The target is a BON domain protein from Roseimaritima.

Target sequence: MQRPDEILARVDSALKTHPHLRRVLVKSQHQEDRVVLSGSVDTFFLKQMAQEAVRDIPGVDEIDNQLSVDYLP

Starting nanobody, numbered sequentially along the chain: QVKLEESGGGLVQAGGSLRLSCAASGRTDSIDIMGWFRQTPGKERELVAAITTESGSTHYADSVKGRFTISRDNAKSTVYLQMNSLKPEDTAVYYCAAINLDLTEEYWGPGTQVTVSS

Computed backbone of the complex, before any changes:
């Protein structure tokens, strides 16, 4: 069982180095054995990509994807 | 404008295989990522697989890893989803999707039904 702060550090690193997510402000928190993603993205596609990129990270099992999709005018 | 058109869906027995195709037309040079989503009644569309146009990097949902393969034709704006070892749980409408270079616009095909019988 890995510590929550170690899991979040890997999540943060993956988001910061991801070629399509590093320019998007995705925040992560660890709550009650799940990783919570928050912030805003411009497309549903990107929302779901962020979730699956985080799911691949060792120690991440449950994800609460709270990203909002705010389409630009 | 980008237009996406899926083909290859149908009825298949469990353990079987299908290959989906998605042809993109229009301003296809603006596409950065293409992928496949699927949807069952009462649920939100879920990402199945994605591929980047620049590097060819791929991503898969855990539920399909080792069974599905996304690929693209370098000469054409076409992506494929090879679906092997199909299970009844894979039954869904499969949508091709694309997102532009600045990640602000997304495009969706009309969807193709995949039905896996037990």
């Amino acid at each position: 069982m890995q510590r929550p702060d170690e899991i979040l550090a890997r999540v943060d690193s993956a988001l910061k180095t991801h070629p399509h997510l590093r320019r998007v402000l995705v925040k992560s928190q660890h709550q009650e054995d799940r990783v919570v993603l928050s912030g805003s993205v411009d497309t549903f596609f990107l929302k779901q990509m962020a979730q699956e990129a985080v799911r691949d990270i060792p120690g991440v099992d449950e994800i609460d994807n709270q990203l909002s999709v705010d389409y630009l005018p | 404008q980008v237009k996406l058109e899926e083909s290859g869906g149908g009825l298949v027995q469990a353990g079987g295989s299908l290959r989906l195709s998605c042809a993109a037309s229009g301003r296809t040079d603006s596409i950065d990522i293409m992928g496949w989503f699927r949807q069952t009644p009462g649920k939100e569309r879920e990402l199945v697989a994605a591929i980047t146009t620049e590097s060819g990097s791929t991503h898969y949902a855990d539920s399909v890893k080792g069974r599905f393969t996304i690929s693209r034709d370098n000469a054409k704006s076409t992506v494929y989803l090879q679906m092997n070892s199909l299970k009844p749980e894979d039954t869904a409408v499969y949508y091709c999707a694309a997102i532009n270079l600045d990640l602000t616009e997304e495009y969706w095909g009309p969807g193709t039904q995949v039905t896996v019988s037990s």

All structures and binding changes here are computed predictions, not measurements.

Q: Is predicted binding worse or better with H59->Y, L101->I and E106->R in the nanobody?

A: Far worse, so the starting design remains the baseline. The variant has no reliable modelled pose. In the baseline, H59 in CDR2 hydrogen-bonds to target D56, while L101 in CDR3 hardly reaches the target. E106, also in CDR3, hydrogen-bonds to target Y71 and the backbone of F44 and F45. Arginine cannot accept hydrogen bonds as a carboxylate does, making it a likely, though unproven, culprit.

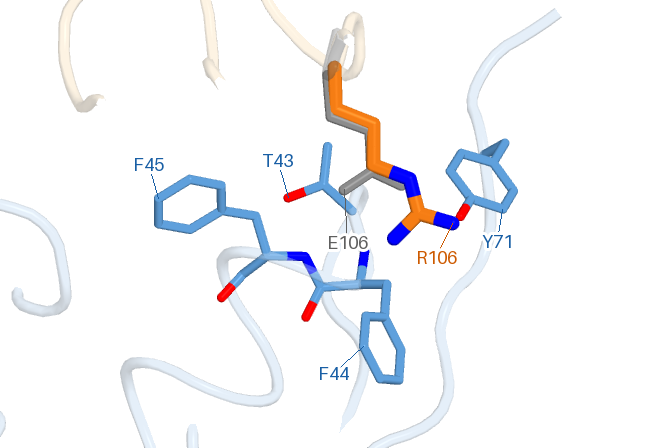
E106->R near target T43, F44, F45 and Y71, with the variant overlaid on the earlier pose, the old side chain gray, the new one orange and target residues blue. Throughout, dashed lines are the polar contacts of just the one model drawn; the text goes by what most predictions agree on, which may be fewer bonds.

Q: Do I33->S, I99->L and T104->S reduce predicted binding?

A: No, it holds about level, and the baseline stays. In CDR1, I33 rests against target H20, F45 and M49; the smaller serine gives up M49 but hydrogen-bonds to H20. In CDR3, L99 adds contact with target L46, and S104 adds a hydrogen bond to target D42. Meanwhile, the binder's D32 loses its hydrogen bond to H20, so gains and losses may cancel.

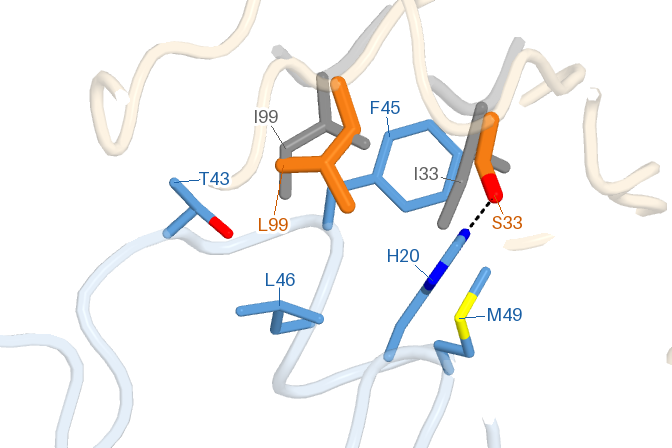
I99->L and I33->S beside target H20, T43, F45, L46 and M49.

Q: Do I33->P and L103->G help or hurt predicted binding?

A: They help, and this design becomes the baseline. Proline keeps the isoleucine's contacts with target H20, F45 and M49, and its ring may stiffen CDR1. In CDR3, glycine gives up the leucine's packing against target H20 and L46, but could let the loop bend more comfortably. The contacts alone do not explain the gain, and neither mutation can take sole credit.

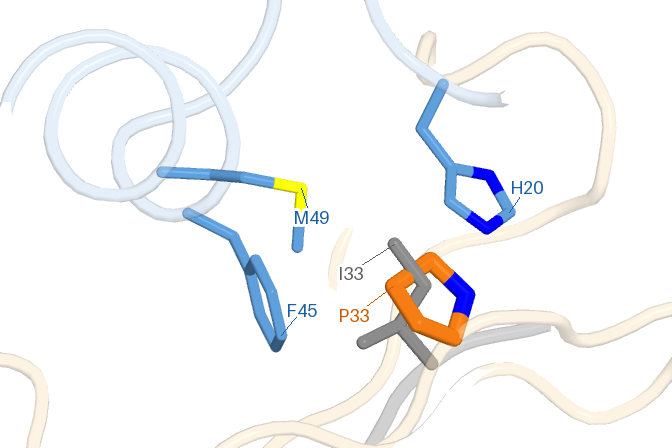
I33->P against target H20, F45 and M49.

Q: Do I99->L and L101->E disrupt the modelled association with the target?

A: No, it is essentially unaffected, and neither mutation is kept. Leucine touches the same target residues as the baseline's isoleucine: T43, F45 and L46. Position 101 makes no lasting contact before or after, which probably explains why it tolerates a charge.

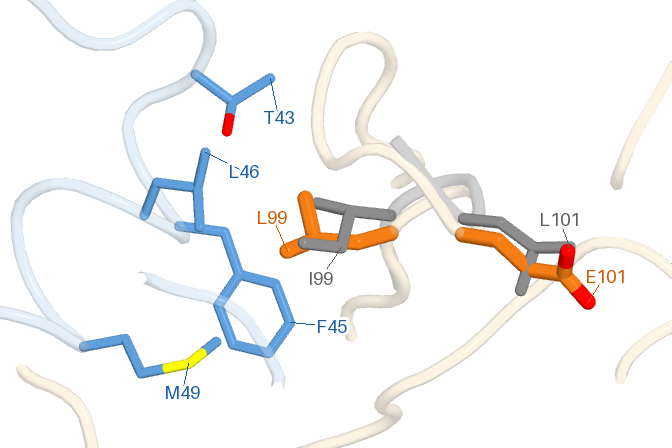
I99->L and L101->E, with target T43, F45, L46 and M49.

Q: Is the effect of D32->K and E106->D on predicted affinity enhancing, neutral or detrimental?

A: Strongly detrimental, and both are dropped. No dependable pose emerges. Lysine reverses the charge of a CDR1 residue lying against target H20, while aspartate shortens the side chain that bonds to target F44, F45 and Y71. Either could be responsible.

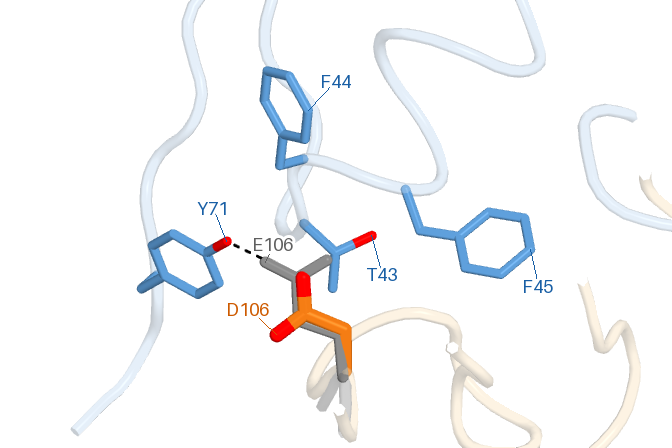
E106->D near target T43, F44, F45 and Y71.

Q: Before we order P33->K, A98->S and G103->E, are they expected to hurt binding?

A: Yes, predicted binding suffers, so the baseline stands. K33 keeps only target F45 of the proline's three partners. E103 reaches target H20 and L46, but puts a charge against a greasy leucine, while position 98 just grazes target F45 either way. Binder K65 also loses its salt bridge to target D56, though binder E44 gains one to target K47. Charges may suit this largely nonpolar patch poorly.

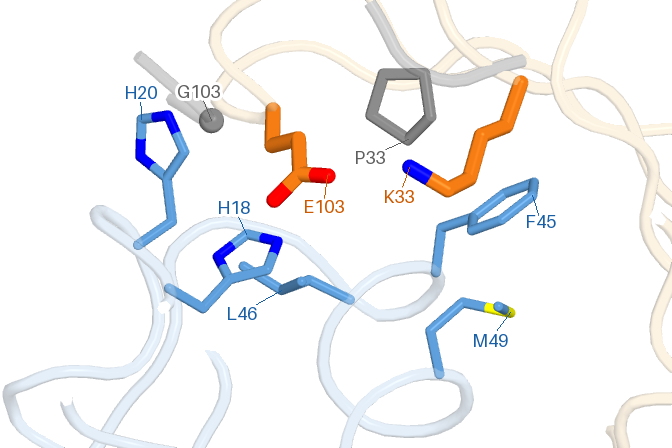
G103->E and P33->K, with target H18, H20, F45, L46 and M49.

Q: Is predicted binding worse or better with E106->D alone?

A: Worse, and the glutamate stays. Aspartate preserves the hydrogen bonds to target Y71 and the F44 and F45 backbone, but no longer packs against F44. Being one carbon shorter may cost it some fit in this setting. The drop is smaller than with D32->K alongside, suggesting that the lysine does harm of its own.

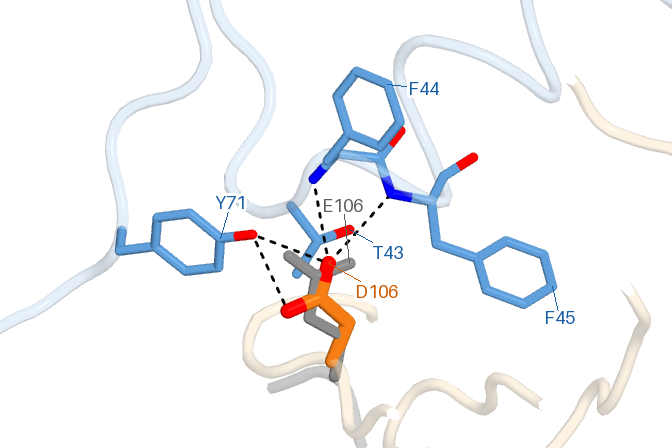
E106->D beside target T43, F44, F45 and Y71.

Q: Do P33->I, G103->F and E105->Q reduce predicted binding?

A: Yes, sharply, and none is kept. The variant finds no convincing pose. In the baseline, P33 covers target H20, F45 and M49, while G103 and its CDR3 neighbor E105 only skim the surface near target T43. Isoleucine makes the same contacts as proline in the starting design, so the bulky ring at 103 is a more natural suspect, though it is not tested alone.

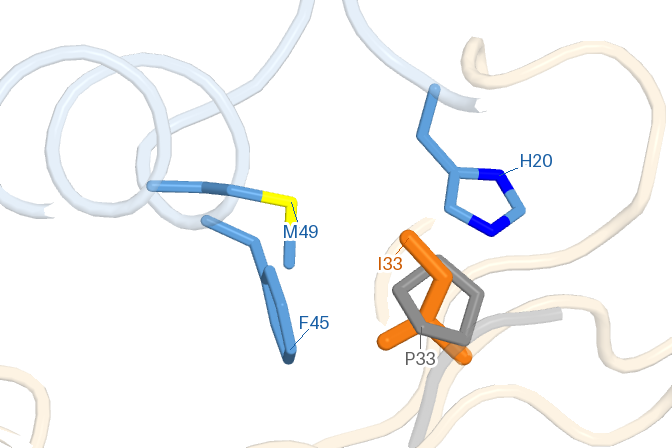
P33->I near target H20, F45 and M49.

Q: Do D32->N and A97->I help or hurt predicted binding?

A: They hurt badly, leaving the baseline in place. There is no trustworthy pose to inspect. Asparagine removes the negative charge beside target H20. A97, at the base of CDR3, sits against target F45, where a larger, branched side chain may not fit. The two effects cannot be separated.

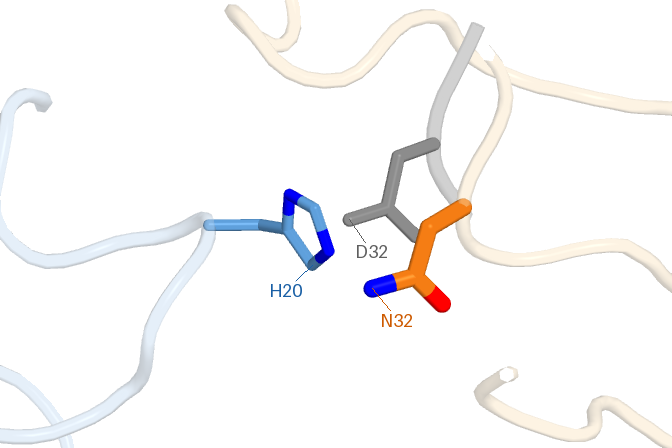
D32->N next to target H20.

Q: Does E105->Q by itself disrupt the modelled association?

A: No, it is about the same, and the baseline is unchanged. Both side chains only brush target T43, so the charge seems to matter little. This points to P33->I, G103->F or both as the cause of the earlier collapse.

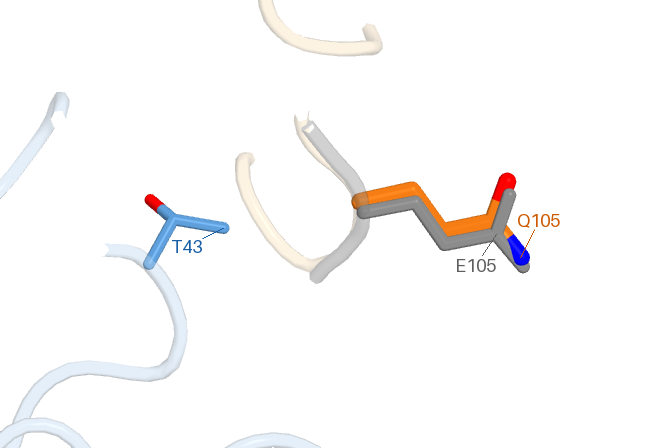
E105->Q next to target T43.

Q: How do S57->T, I99->L and E106->D classify for predicted affinity: enhancing, neutral or detrimental?

A: Enhancing, and all three enter the baseline. Position 57 in CDR2 has no consistent target contact, and L99 keeps the same partners. D106 retains its hydrogen bonds while shifting its packing from target F44 to F45. The backbone of binder G103 gains a hydrogen bond to target T43, but that bond also appears in neutral designs, and binder K65 loses its salt bridge. The contacts offer no clear explanation. Since E106->D hurts alone, its effect seems to depend on its company.

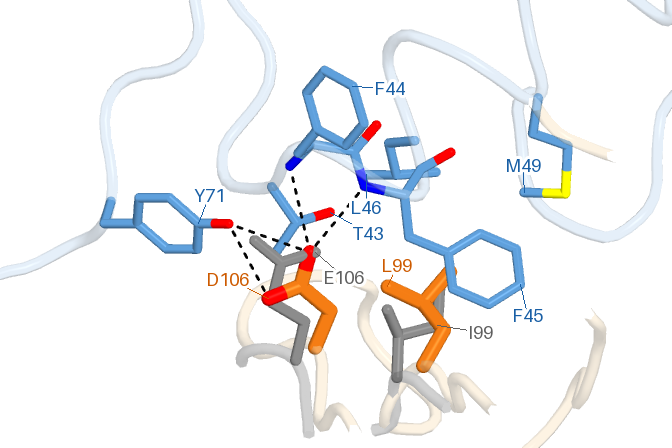
E106->D and I99->L among target T43, F44, F45, L46, M49 and Y71.

Q: If D32->A, T52->E and G103->L go on the order sheet, should we expect binding to suffer?

A: Yes, the prediction is worse, so they are left out. A32 nearly loses touch with target H20, while E52 in the binder's CDR2 gains a hydrogen bond to it. L103 packs against target H20 and L46 but forfeits the backbone bond to T43. The new contacts apparently fail to make up for losing the aspartate, the glycine or both.

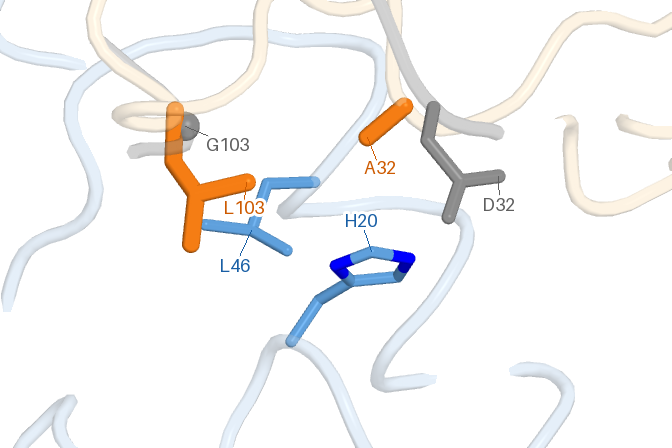
G103->L and D32->A, with target H20 and L46.

Q: Is predicted binding worse or better with L99->M, T104->D and E105->R?

A: Much worse, and the baseline holds. M99 keeps the leucine's contacts and adds target H20, while R105 stays at the fringe. D104 leaves target L72 and lies against target D42, where two negative charges could repel. Binder G103 also loses its bond to target T43, and binder D106 its packing on target F45. CDR3 seems to sit less well, though no single mutation can be blamed.

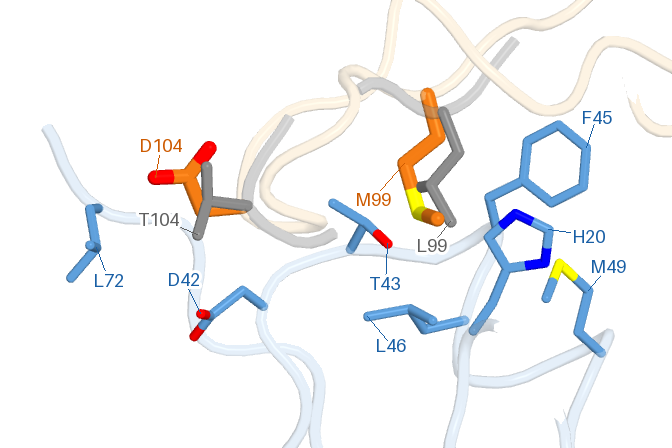
L99->M and T104->D, with target H20, D42, T43, F45, L46, M49 and L72.

Q: Does G103->V reduce predicted binding?

A: Yes, by a large margin, so glycine stays. Valine makes no stable target contact, and the backbone hydrogen bond to target T43 disappears. Further along the loop, T104 loses target L72 and D106 stops packing on target Y71. A branched side chain probably blocks a backbone shape that glycine adopts easily. That fits the losses in designs that put glutamate, phenylalanine or leucine here.

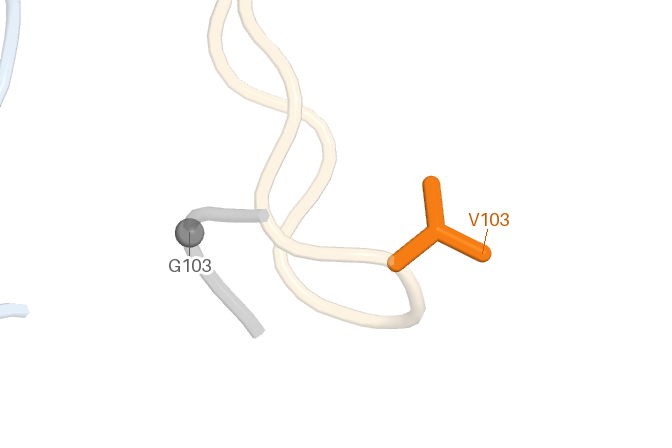
G103->V, with the old binder overlaid on the new pose and no target residue near enough to draw.

Q: Does D106->E help or hurt predicted binding?

A: Neither, so aspartate remains. Glutamate makes the same hydrogen bonds, packing against target F44 instead of F45 and Y71. With T57 and L99 present, either acid serves, which suggests that the carboxylate matters more than its reach and that E106->D does not drive the earlier gain.

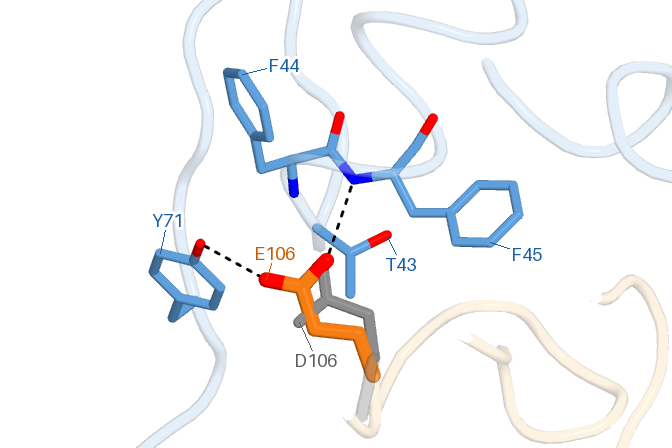
D106->E beside target T43, F44, F45 and Y71.

Q: Does T52->D disrupt the modelled association?

A: No, it promotes it, and this design becomes the baseline. Threonine scarcely meets target H20, whereas aspartate hydrogen-bonds to it, and a carboxylate is a good partner for a histidine ring. Glutamate here also bonds to H20, so that design's loss may stem from its other mutations. Two framework salt bridges appear as well, binder E44 to target K47 and binder K65 to target D56, though both also occur in weaker designs.

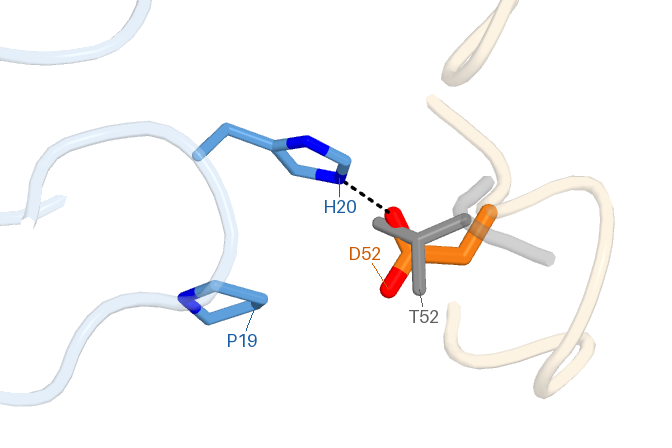
T52->D near target P19 and H20.

That design is the best overall, with a confidently modelled interface and far better predicted binding than the start. It carries I33->P, T52->D, S57->T, I99->L, L103->G and E106->D.

Final sequence: QVKLEESGGGLVQAGGSLRLSCAASGRTDSIDPMGWFRQTPGKERELVAAIDTESGTTHYADSVKGRFTISRDNAKSTVYLQMNSLKPEDTAVYYCAALNLDGTEDYWGPGTQVTVSS

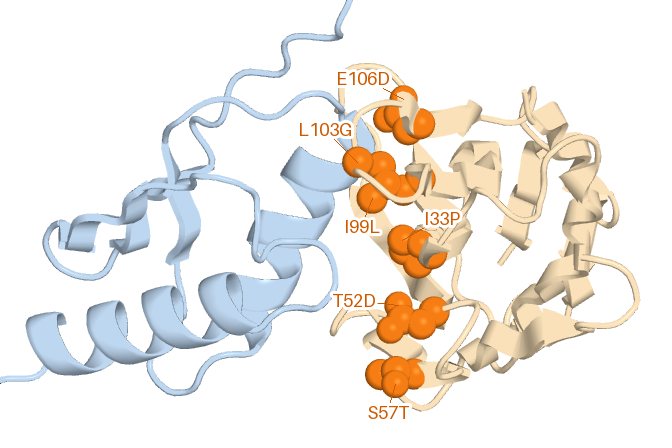
The final complex, with the target pale blue, the binder pale orange and side chains that differ from the start as orange spheres.

The predictions favor a binder that covers the target's F44, F45, L46 and M49 with nonpolar side chains. P33, A97 and L99 do this together with framework F37 and W108, although the framework itself is never varied. Around that patch, they favor well-placed acids: aspartate or glutamate at binder position 106 for target Y71 and the F44 and F45 backbone, and aspartate at 52 for target H20. Glycine is preferred at 103, where it bonds to target T43. Binder D32 beside target H20 also looks worth keeping, since every design that replaces it fares worse, albeit with other mutations present. Binder positions 101 and 105 appear more forgiving.

The clearest thing to avoid is a side chain at 103, especially valine. On evidence from combined mutations only, the predictions also disfavor positive charges at 32, 33 or 106, extra bulk at 97, and an acid at 104 facing target D42.